# Substitutions in an antibody against an Aspergillaceae nucleic acid-binding protein

The target is a nucleic acid-binding protein from Aspergillaceae: MASFTSTLRPMLRATSASGLSARTFSSSSSRSVARMIITGRLANDPELQATSSGQEIIKYSVASTQPGRDNKPASFFRIASFQPEGAQRDFLLNLPKGTLVYLEGDASIRQWEDADGKRNSALNIVQRSIEVLKRPFNPDGNNSEQ

The starting antibody Fv, numbered sequentially along each chain, is: VH: QVQLQESGPGLVKPSETLSLTCTVSGFSVDDSIWHWVRQAPGKGLEWLGVIVNSVNKEYNTPFTSRLTISVDTSKNQFSLKLSSVTAADTAVYYCARLFRDDSVHWGQGTLVTVSS VL: EIVLTQSPDFQSVTPKEKVTITCRASQSIDGGIHWYQQKPDQSPKLLIKHASTLESGIPSRFSGSGSGTDFTLTINSLEAEDAATYYCQQYYELPRTFGQGTKLEIK

Co-folded model of the target and the binder:
């Protein structure tokens, strides 16, 4: 770290133009990244589901309102999280609806054709990280599950 | 790598405002969660507050009337101001990224002494 | 706010012995806890994340366990370099809170 700036070395691009000597920053994904940062509230309790391949995922939605736009409806974002069995999965599954979170995720657009031949598209967001900012109020302090 | 460095005066007079800046490198200050924590000599760690996405702020209850956390995007810095200080505010002040999922980063800390 | 209570406050320990430090939360926090080691004049150093996951670069003699309200940090064979103050910290909600600390000294 001392002799080089943190952004330049160890990386990359094999030959000359794309930064064998430098930063690049990792030559590949910096130009091909779609990342979302969302602050908002859980619209539902997270649910564990299995994909068609048998992989387990957790799905939830986050409702977010743009700052300064009090009369605008909230935007709803569907989030998937690939958490293996363990404490982090449990932490996420136990977040109740209404929890205020800060979320980072990788975004992509999924497209398909439905049974009627119509083309559809949806924004998919895969959770990279989540931070709990505020949990919904519980006046008794002993009933978190509903 | 995310690196955090505190800077500011090491000596502040009672009743004045303590002002510290944390310089962030390796990450954009606008895009994350930034904390201030302090530790009085010989005492434990005390969380002061957080700023999230440069907009959302939360302060620990005892400090809500005296504490301001802000961001300067052009310098990639976030700052702490604590008004009306007393000797009880003498502490090592840390800036930190306390992110539960991936990484925890602490600055090296800076001692601020409140004395006449 | 969530109060974290550590035990003991202080312990003088012989090298090679097993050390157990506990942290109790005032309400269930699932596994929402980290453990830090702090030596004099240094920033806190993350040891254990998410109650039981060892941070990269931390010796395997450190381990963590627990969920809900009761958490334990264990050092299985104490080394002289482990003399430090240890803190638990919850990330279950804001405000973040820390335990009061457990100071370990070498006999």
């Amino acid at each position: 770290m001392a002799s080089f700036t943190s952004t330049l070395r160890p990386m990359l691009r094999a030959t000359s133009a794309s930064g064998l000597s430098a930063r690049t920053f990792s030559s590949s994904s910096s130009r091909s990244v779609a990342r979302m940062i969302i602050t908002g509230r859980l619209a539902n309790d997270p649910e564990l589901q299995a994909t068609s391949s048998g992989q387990e995922i957790i799905k939830y939605s986050v409702a977010s309102t743009q700052p300064g736009r009090d009369n605008k409806p909230a935007s709803f974002f569907r989030i998937a999280s690939f958490q293996p069995e363990g404490a982090q999965r449990d932490f996420l599954l136990n977040l109740p609806k209404g929890t205020l979170v800060y979320l980072e995720g990788d975004a992509s657009i999924r497209q398909w054709e439905d049974a009627d031949g119509k083309r559809n598209s949806a924004l998919n967001i895969v959770q990279r990280s989540i931070e709990v900012l505020k949990r919904p109020f519980n006046p008794d302090g002993n009933n978190s599950e509903q | 790598q995310v690196q955090l460095q505190e800077s500011g005066p090491g000596l502040v007079k009672p009743s004045e405002t303590l002002s510290l800046t944390c310089t962030v490198s390796g990450f954009s200050v606008d895009d994350s969660i930034w904390h201030w924590v302090r530790q009085a000599p010989g005492k434990g760690l005390e969380w002061l507050g957080v700023i999230v996405n440069s907009v959302n702020k939360e302060y620990n209850t005892p400090f809500t009337s005296r504490l301001t956390i802000s961001v300067d995007t052009s310098k990639n810095q976030f700052s702490l101001k604590l008004s009306s200080v007393t000797a009880a505010d003498t502490a090592v002040y840390y800036c930190a990224r306390l992110f539960r999922d991936d990484s925890v980063h602490w600055g090296q800390g800076t001692l601020v002494t409140v004395s006449s | 706010e969530i109060v974290l209570t550590q035990s003991p406050d202080f312990q003088s320990v012989t090298p090679k012995e097993k050390v157990t430090i506990t942290c109790r939360a005032s309400q269930s926090i699932d596994g929402g806890i980290h453990w830090y080691q702090q030596k004099p004049d240094q920033s806190p150093k993350l040891l254990i994340k998410h109650a039981s996951t060892l941070e990269s670069g931390i010796p395997s003699r450190f381990s963590g366990s627990g969920s809900g309200t009761d958490f334990t940090l264990t050092i299985n064979s104490l080394e002289a370099e482990d003399a430090a103050t240890y803190y638990c910290q919850q990330y279950y909600e804001l405000p973040r809170t820390f335990g009061q600390g457990t100071k370990l000294e070498i006999k």

Every structure and binding outcome here is computed rather than measured.

## VH F99K, R100I and D102Y

VH F99 rests against the target's Y102, E104 and S129, while VH D102 grazes S129. VH R100 contacts target Q88, F91, I130 and E131. What does replacing all three do to binding?

Very little, by prediction, so the starting design stays. In a shifted pose, VH K99 forms a salt bridge with target E104 and VH Y102 meets S129, but VH I100 loses the hydrogen bonds to Q88 and I130. Gains and losses may cancel.

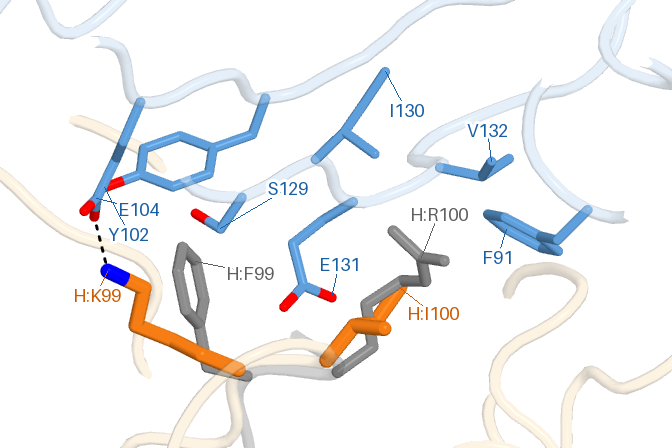
VH R100I and F99K, with old side chains gray, new ones orange, and target residues including F91, E104 and E131 blue. In every panel, a dashed line is a polar contact in that particular model; a bond that most other predictions lack is treated as absent in the text.

## VH F99L and VL Y91S

VH F99 lies across target Y102, E104 and S129, and VL Y91 touches target F91 and hydrogen-bonds to Q88. Would smaller residues outperform them?

Yes, predicted binding improves, and both substitutions are kept. VH L99 packs only against target Y102, and VL S91 has no stable contact. Less bulk may ease the fit, though the contacts don't explain the gain.

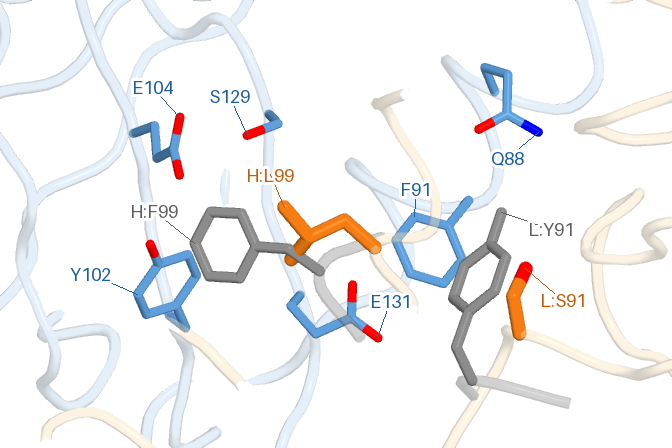
VH F99L and VL Y91S near target Q88, F91 and Y102.

## VH N53S and VL G31Q

VH N53 hydrogen-bonds to target T39, and VL G31 skims target A87 and Q88. How do serine and glutamine affect binding strength?

It is predicted to fall below the best design so far. VL Q31 reaches target A87, but the shorter VH S53 loses the T39 bond, and VL D30 lets go of target F91 and N94. Either loss could be responsible.

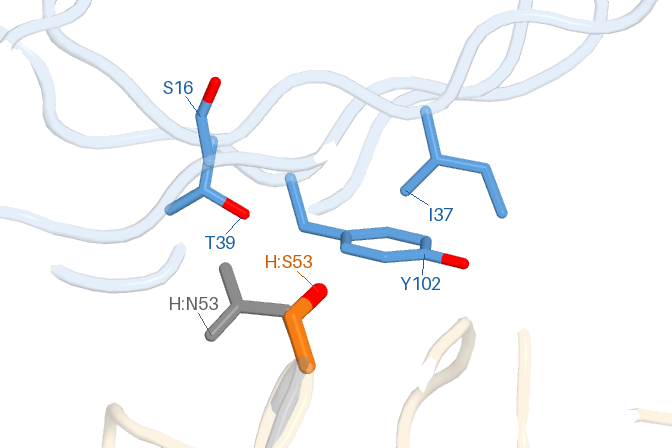
VH N53S near target I37, T39 and Y102, with the old binder overlaid on the new pose.

## VH V52I and R100S

VH V52 sits against target Y102 and L133, while VH R100 spans Q88, F91, I130 and E131. Does this design hold on more tightly?

In the model it does, and both substitutions carry forward. VH I52 keeps the same partners, and VH S100 hydrogen-bonds to target E131 through both backbone and side chain. The pose shifts, pairing VH E58 with target K134. A small polar residue may suit E131, though the larger isoleucine could also contribute.

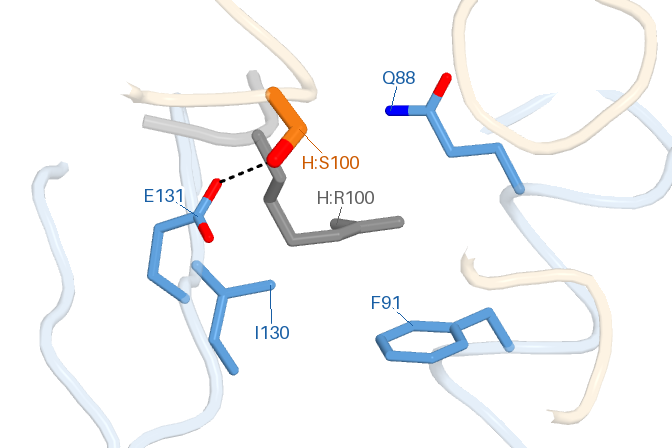
VH R100S beside target Q88, F91, I130 and E131.

## VH I52V and D102E

VH I52 touches target Y102 and L133, and VH D102 sits near the similarly charged target E104. Which way do these substitutions push binding?

Predicted binding stays put, and neither is kept. The longer VH E102 reaches a salt bridge with target R128 but remains near E104, and VH V52 retains both contacts. Losing the bridge between VH E58 and target K134 may offset the new one.

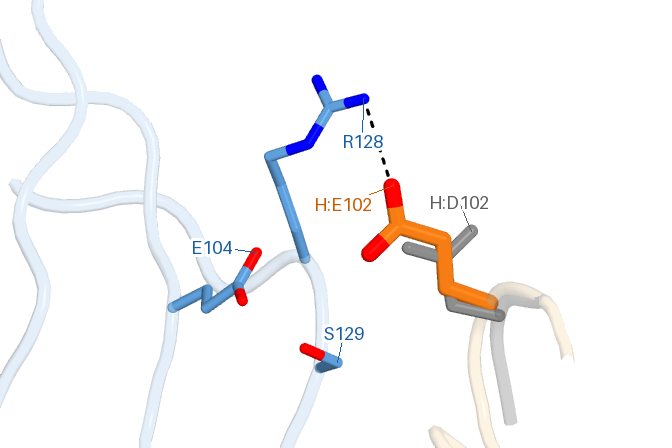
VH D102E near target E104 and R128, with the old binder overlaid on the new pose.

## VH S100G and VL G32D

VH S100 hydrogen-bonds to target E131, and VL G32 brushes target F91. Is binding gained or reduced?

It is sharply reduced in the prediction. VL D32 meets target F91 and pairs with R135, but the pose moves, VH G100 releases E131, and VH D101 loses its bond to the I130 backbone. Glycine may loosen the loop, or aspartate may sit poorly against an aromatic ring.

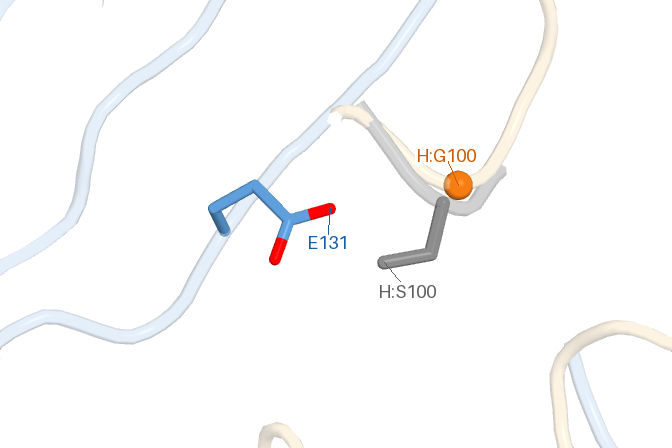
VH S100G beside target E131.

## VH N56F, VH D102E and VL A51V

VH N56 only grazes target T39, VH D102 lies near target E104, and VL A51 has no consistent partner. What happens to binding with all three changed?

It improves in the model, making this the best design so far. VH F56 settles against target L100, L133 and K134, VL V51 meets A87, and VH E102 bridges to R128. That bridge came without a net gain earlier, so the added hydrophobic contact is a plausible cause, though no substitution is isolated.

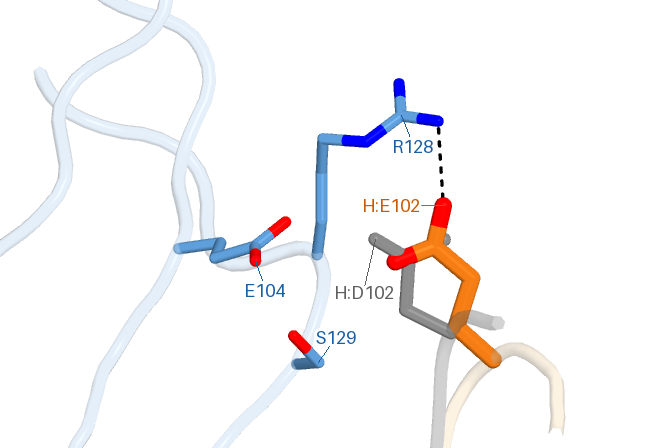
VH D102E with target E104, R128 and S129.

## VH L99F and VL G32D

VH L99 now nestles against target Y102 and E131, and VL G32 lightly touches F91. Would this pair beat the best design so far?

No, it is predicted to do far worse. VL D32 presses on target F91, the pose shifts, and VH F99 makes only glancing contact. The backbone bond from VH S100 to target E131 disappears, as do bonds from VH D101 to Q88 and I130. Either larger residue might displace this loop.

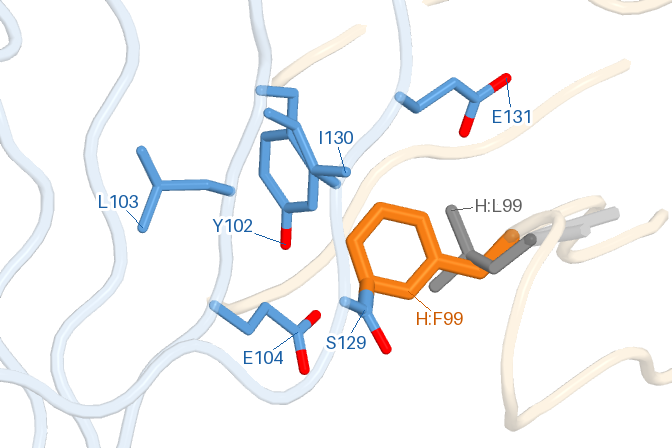
VH L99F near target Y102, S129 and E131.

## VH V55S, VH D101S and VL L94V

VH V55 contacts target T39, and VL L94 contacts L133. VH D101 bonds to target Q88 and the I130 backbone, close to negatively charged E131. What is the impact of shrinking all three?

Computed binding is essentially unaffected, and the design is set aside. VH S101 keeps the bond to target I130 without the charge repulsion, and VL V94 still reaches L133. Reduced contact with target T39 and K134 may cancel any benefit.

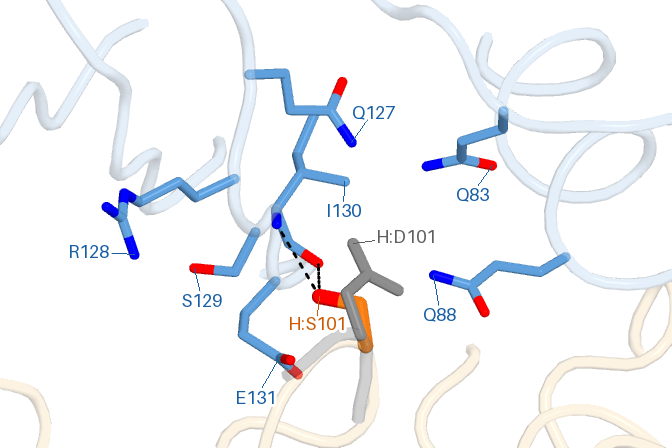
VH D101S among target Q88, S129, I130 and E131.

## VH L98H and VL R96Y

VH L98 scarcely reaches target E131, whereas VL R96 forms a salt bridge with it and hydrogen-bonds to the V132 backbone. Do these substitutions tighten the grip?

No, the predicted grip is far weaker, and the antibody cannot be placed reliably. Removing the positive partner of target E131 is a likely cause, but VH H98 could also disturb its own loop.

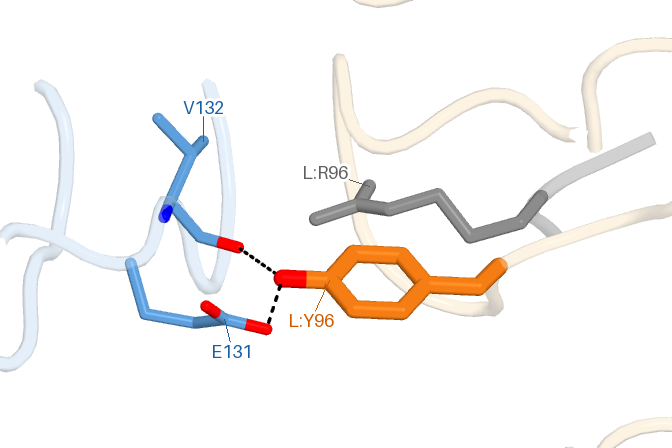
VL R96Y with target E131 and V132.

## VH I33F and E58I

VH I33 leans on target Y102, and VH E58 now only skims L133 and K134. In which direction does binding move?

Steeply downward, by prediction. VH F33 touches target Y102, E131 and L133, but the pose shifts. VH D31 loses its backbone bond to target Y102, and VH F56 leaves L100. The new ring may be too large to accommodate without disrupting nearby contacts.

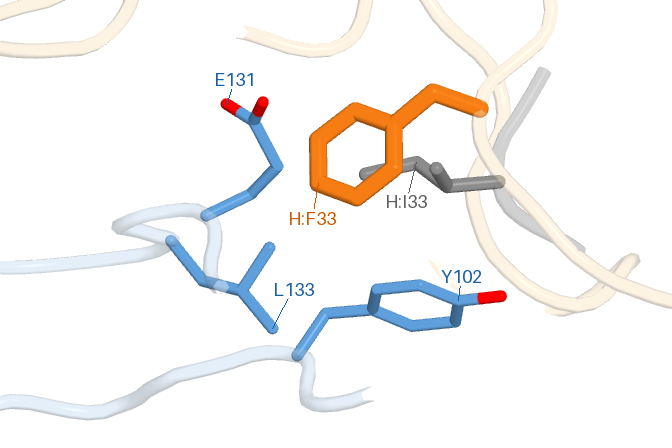
VH I33F against target Y102, E131 and L133.

## VH D31G and S100R

VH D31 touches target I37 and bonds through its backbone to Y102, while VH S100 holds E131. Do glycine and arginine gain or lose binding?

The model predicts a loss. Both backbone bonds survive and VH R100 reaches target F91, but the I37 contact and serine's side-chain bond to E131 vanish. This fits a preference for serine at VH 100, although the glycine may share the blame.

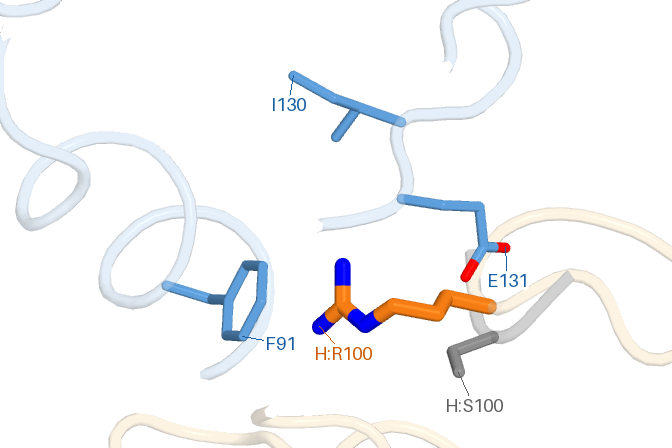
VH S100R beside target F91, I130 and E131.

## VL G32F and E93W

VL G32 and VL E93 make only faint contact, with target F91 and V132 respectively. What do two aromatic residues do to binding?

They severely impair it in the prediction. VL F32 meets target F91 and VL W93 meets R135, but VL Y92 loses its packing and backbone bond to R135. The added bulk may displace a better interaction.

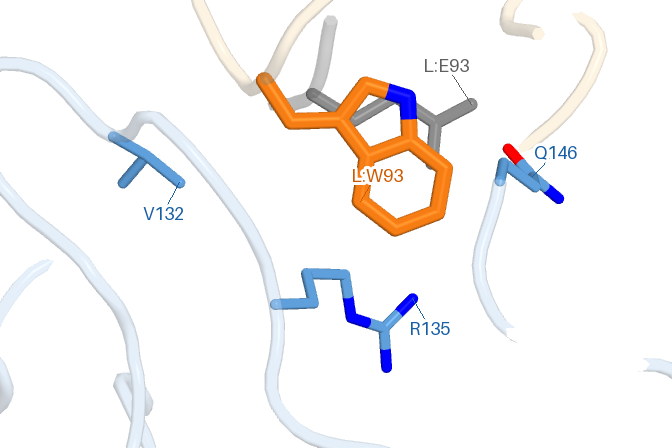
VL E93W near target V132 and R135.

## VH V55H and VL S91Y

VH V55 rests on target T39, and VL S91 brushes target F91, E131 and V132. Would larger residues outperform the best design so far?

No, the two designs are predicted to tie, so neither substitution is kept. VH H55 reaches target P67 and VL Y91 meets F91, while VH F56 loses K134 and VL H50 loses F91. The design seems simply to trade contacts.

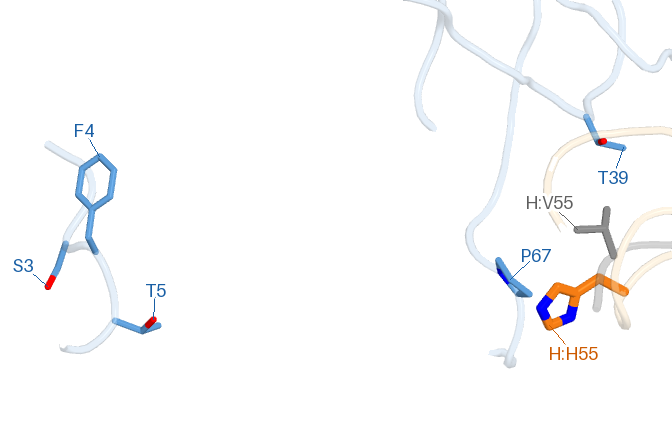
VH V55H near target T39 and P67.

## VH L98N, VL G32L and VL L94N

VH L98 grazes target E131, VL G32 grazes F91, and VL L94 lies against L133. How does binding strength respond to these substitutions?

Predicted strength drops greatly. VL L32 contacts target F91 and VL N94 bonds to the L133 backbone, but VH N98 has no stable partner, and VH L99 loses target Y102 and E131. Lost hydrophobic packing or crowding at VL 32 could each explain it.

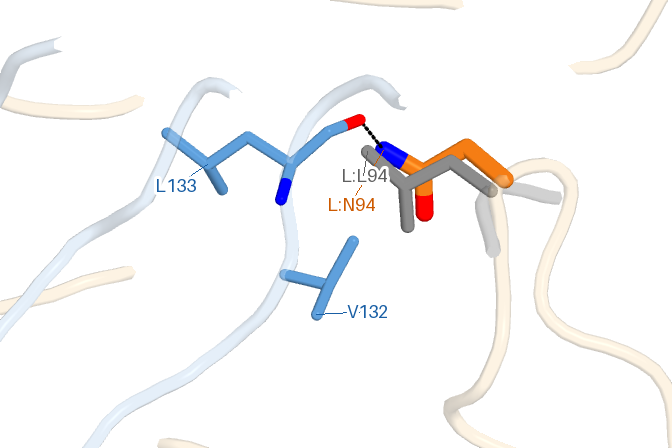
VL L94N beside target V132 and L133.

## What this target wants from a binder

The best design overall combines VH V52I, N56F, F99L, R100S and D102E with VL A51V and Y91S. It is predicted to bind far better than the start, with a confidently modelled interface.

Its sequence is: VH: QVQLQESGPGLVKPSETLSLTCTVSGFSVDDSIWHWVRQAPGKGLEWLGVIINSVFKEYNTPFTSRLTISVDTSKNQFSLKLSSVTAADTAVYYCARLLSDESVHWGQGTLVTVSS VL: EIVLTQSPDFQSVTPKEKVTITCRASQSIDGGIHWYQQKPDQSPKLLIKHVSTLESGIPSRFSGSGSGTDFTLTINSLEAEDAATYYCQQSYELPRTFGQGTKLEIK

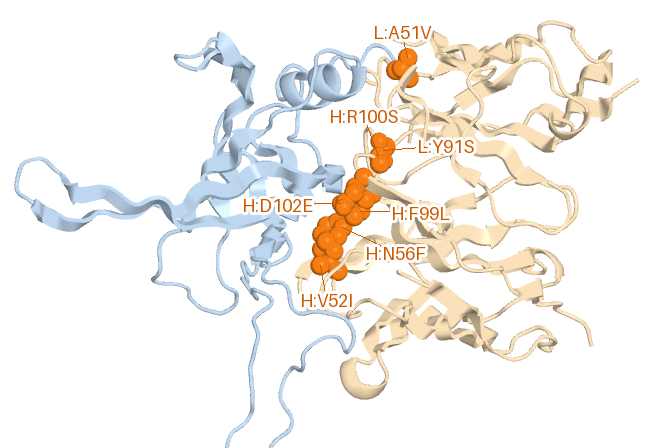
The final complex, with the target pale blue, the binder pale orange, and side chains that differ from the start as orange spheres.

The predictions favor hydrophobic cover over the target's strand residues L100, Y102 and L133, supplied by VH I33, I52, F56 and L99 together with VL L94. On the target's helix, VL V51 meets A87, while VL H50 and Y92 lie against F91.

They also favor polar partners for target E131: a positive charge at VL 96 and a small hydrogen-bonding residue at VH 100. Either aspartate or serine at VH 101 can bond to the target's I130 backbone. Glutamate at VH 102 reaches target R128, though its individual benefit is unproven.

The predictions argue for keeping glycine at VL 32, since every design replacing it fares far worse, always alongside other substitutions. With the same caution, they discourage phenylalanine at VH 33 or 99, polar replacements for VH L98, and removing VL R96. Against this target, a new contact seems most useful when it leaves the bonds around Y102, E131 and R135 intact.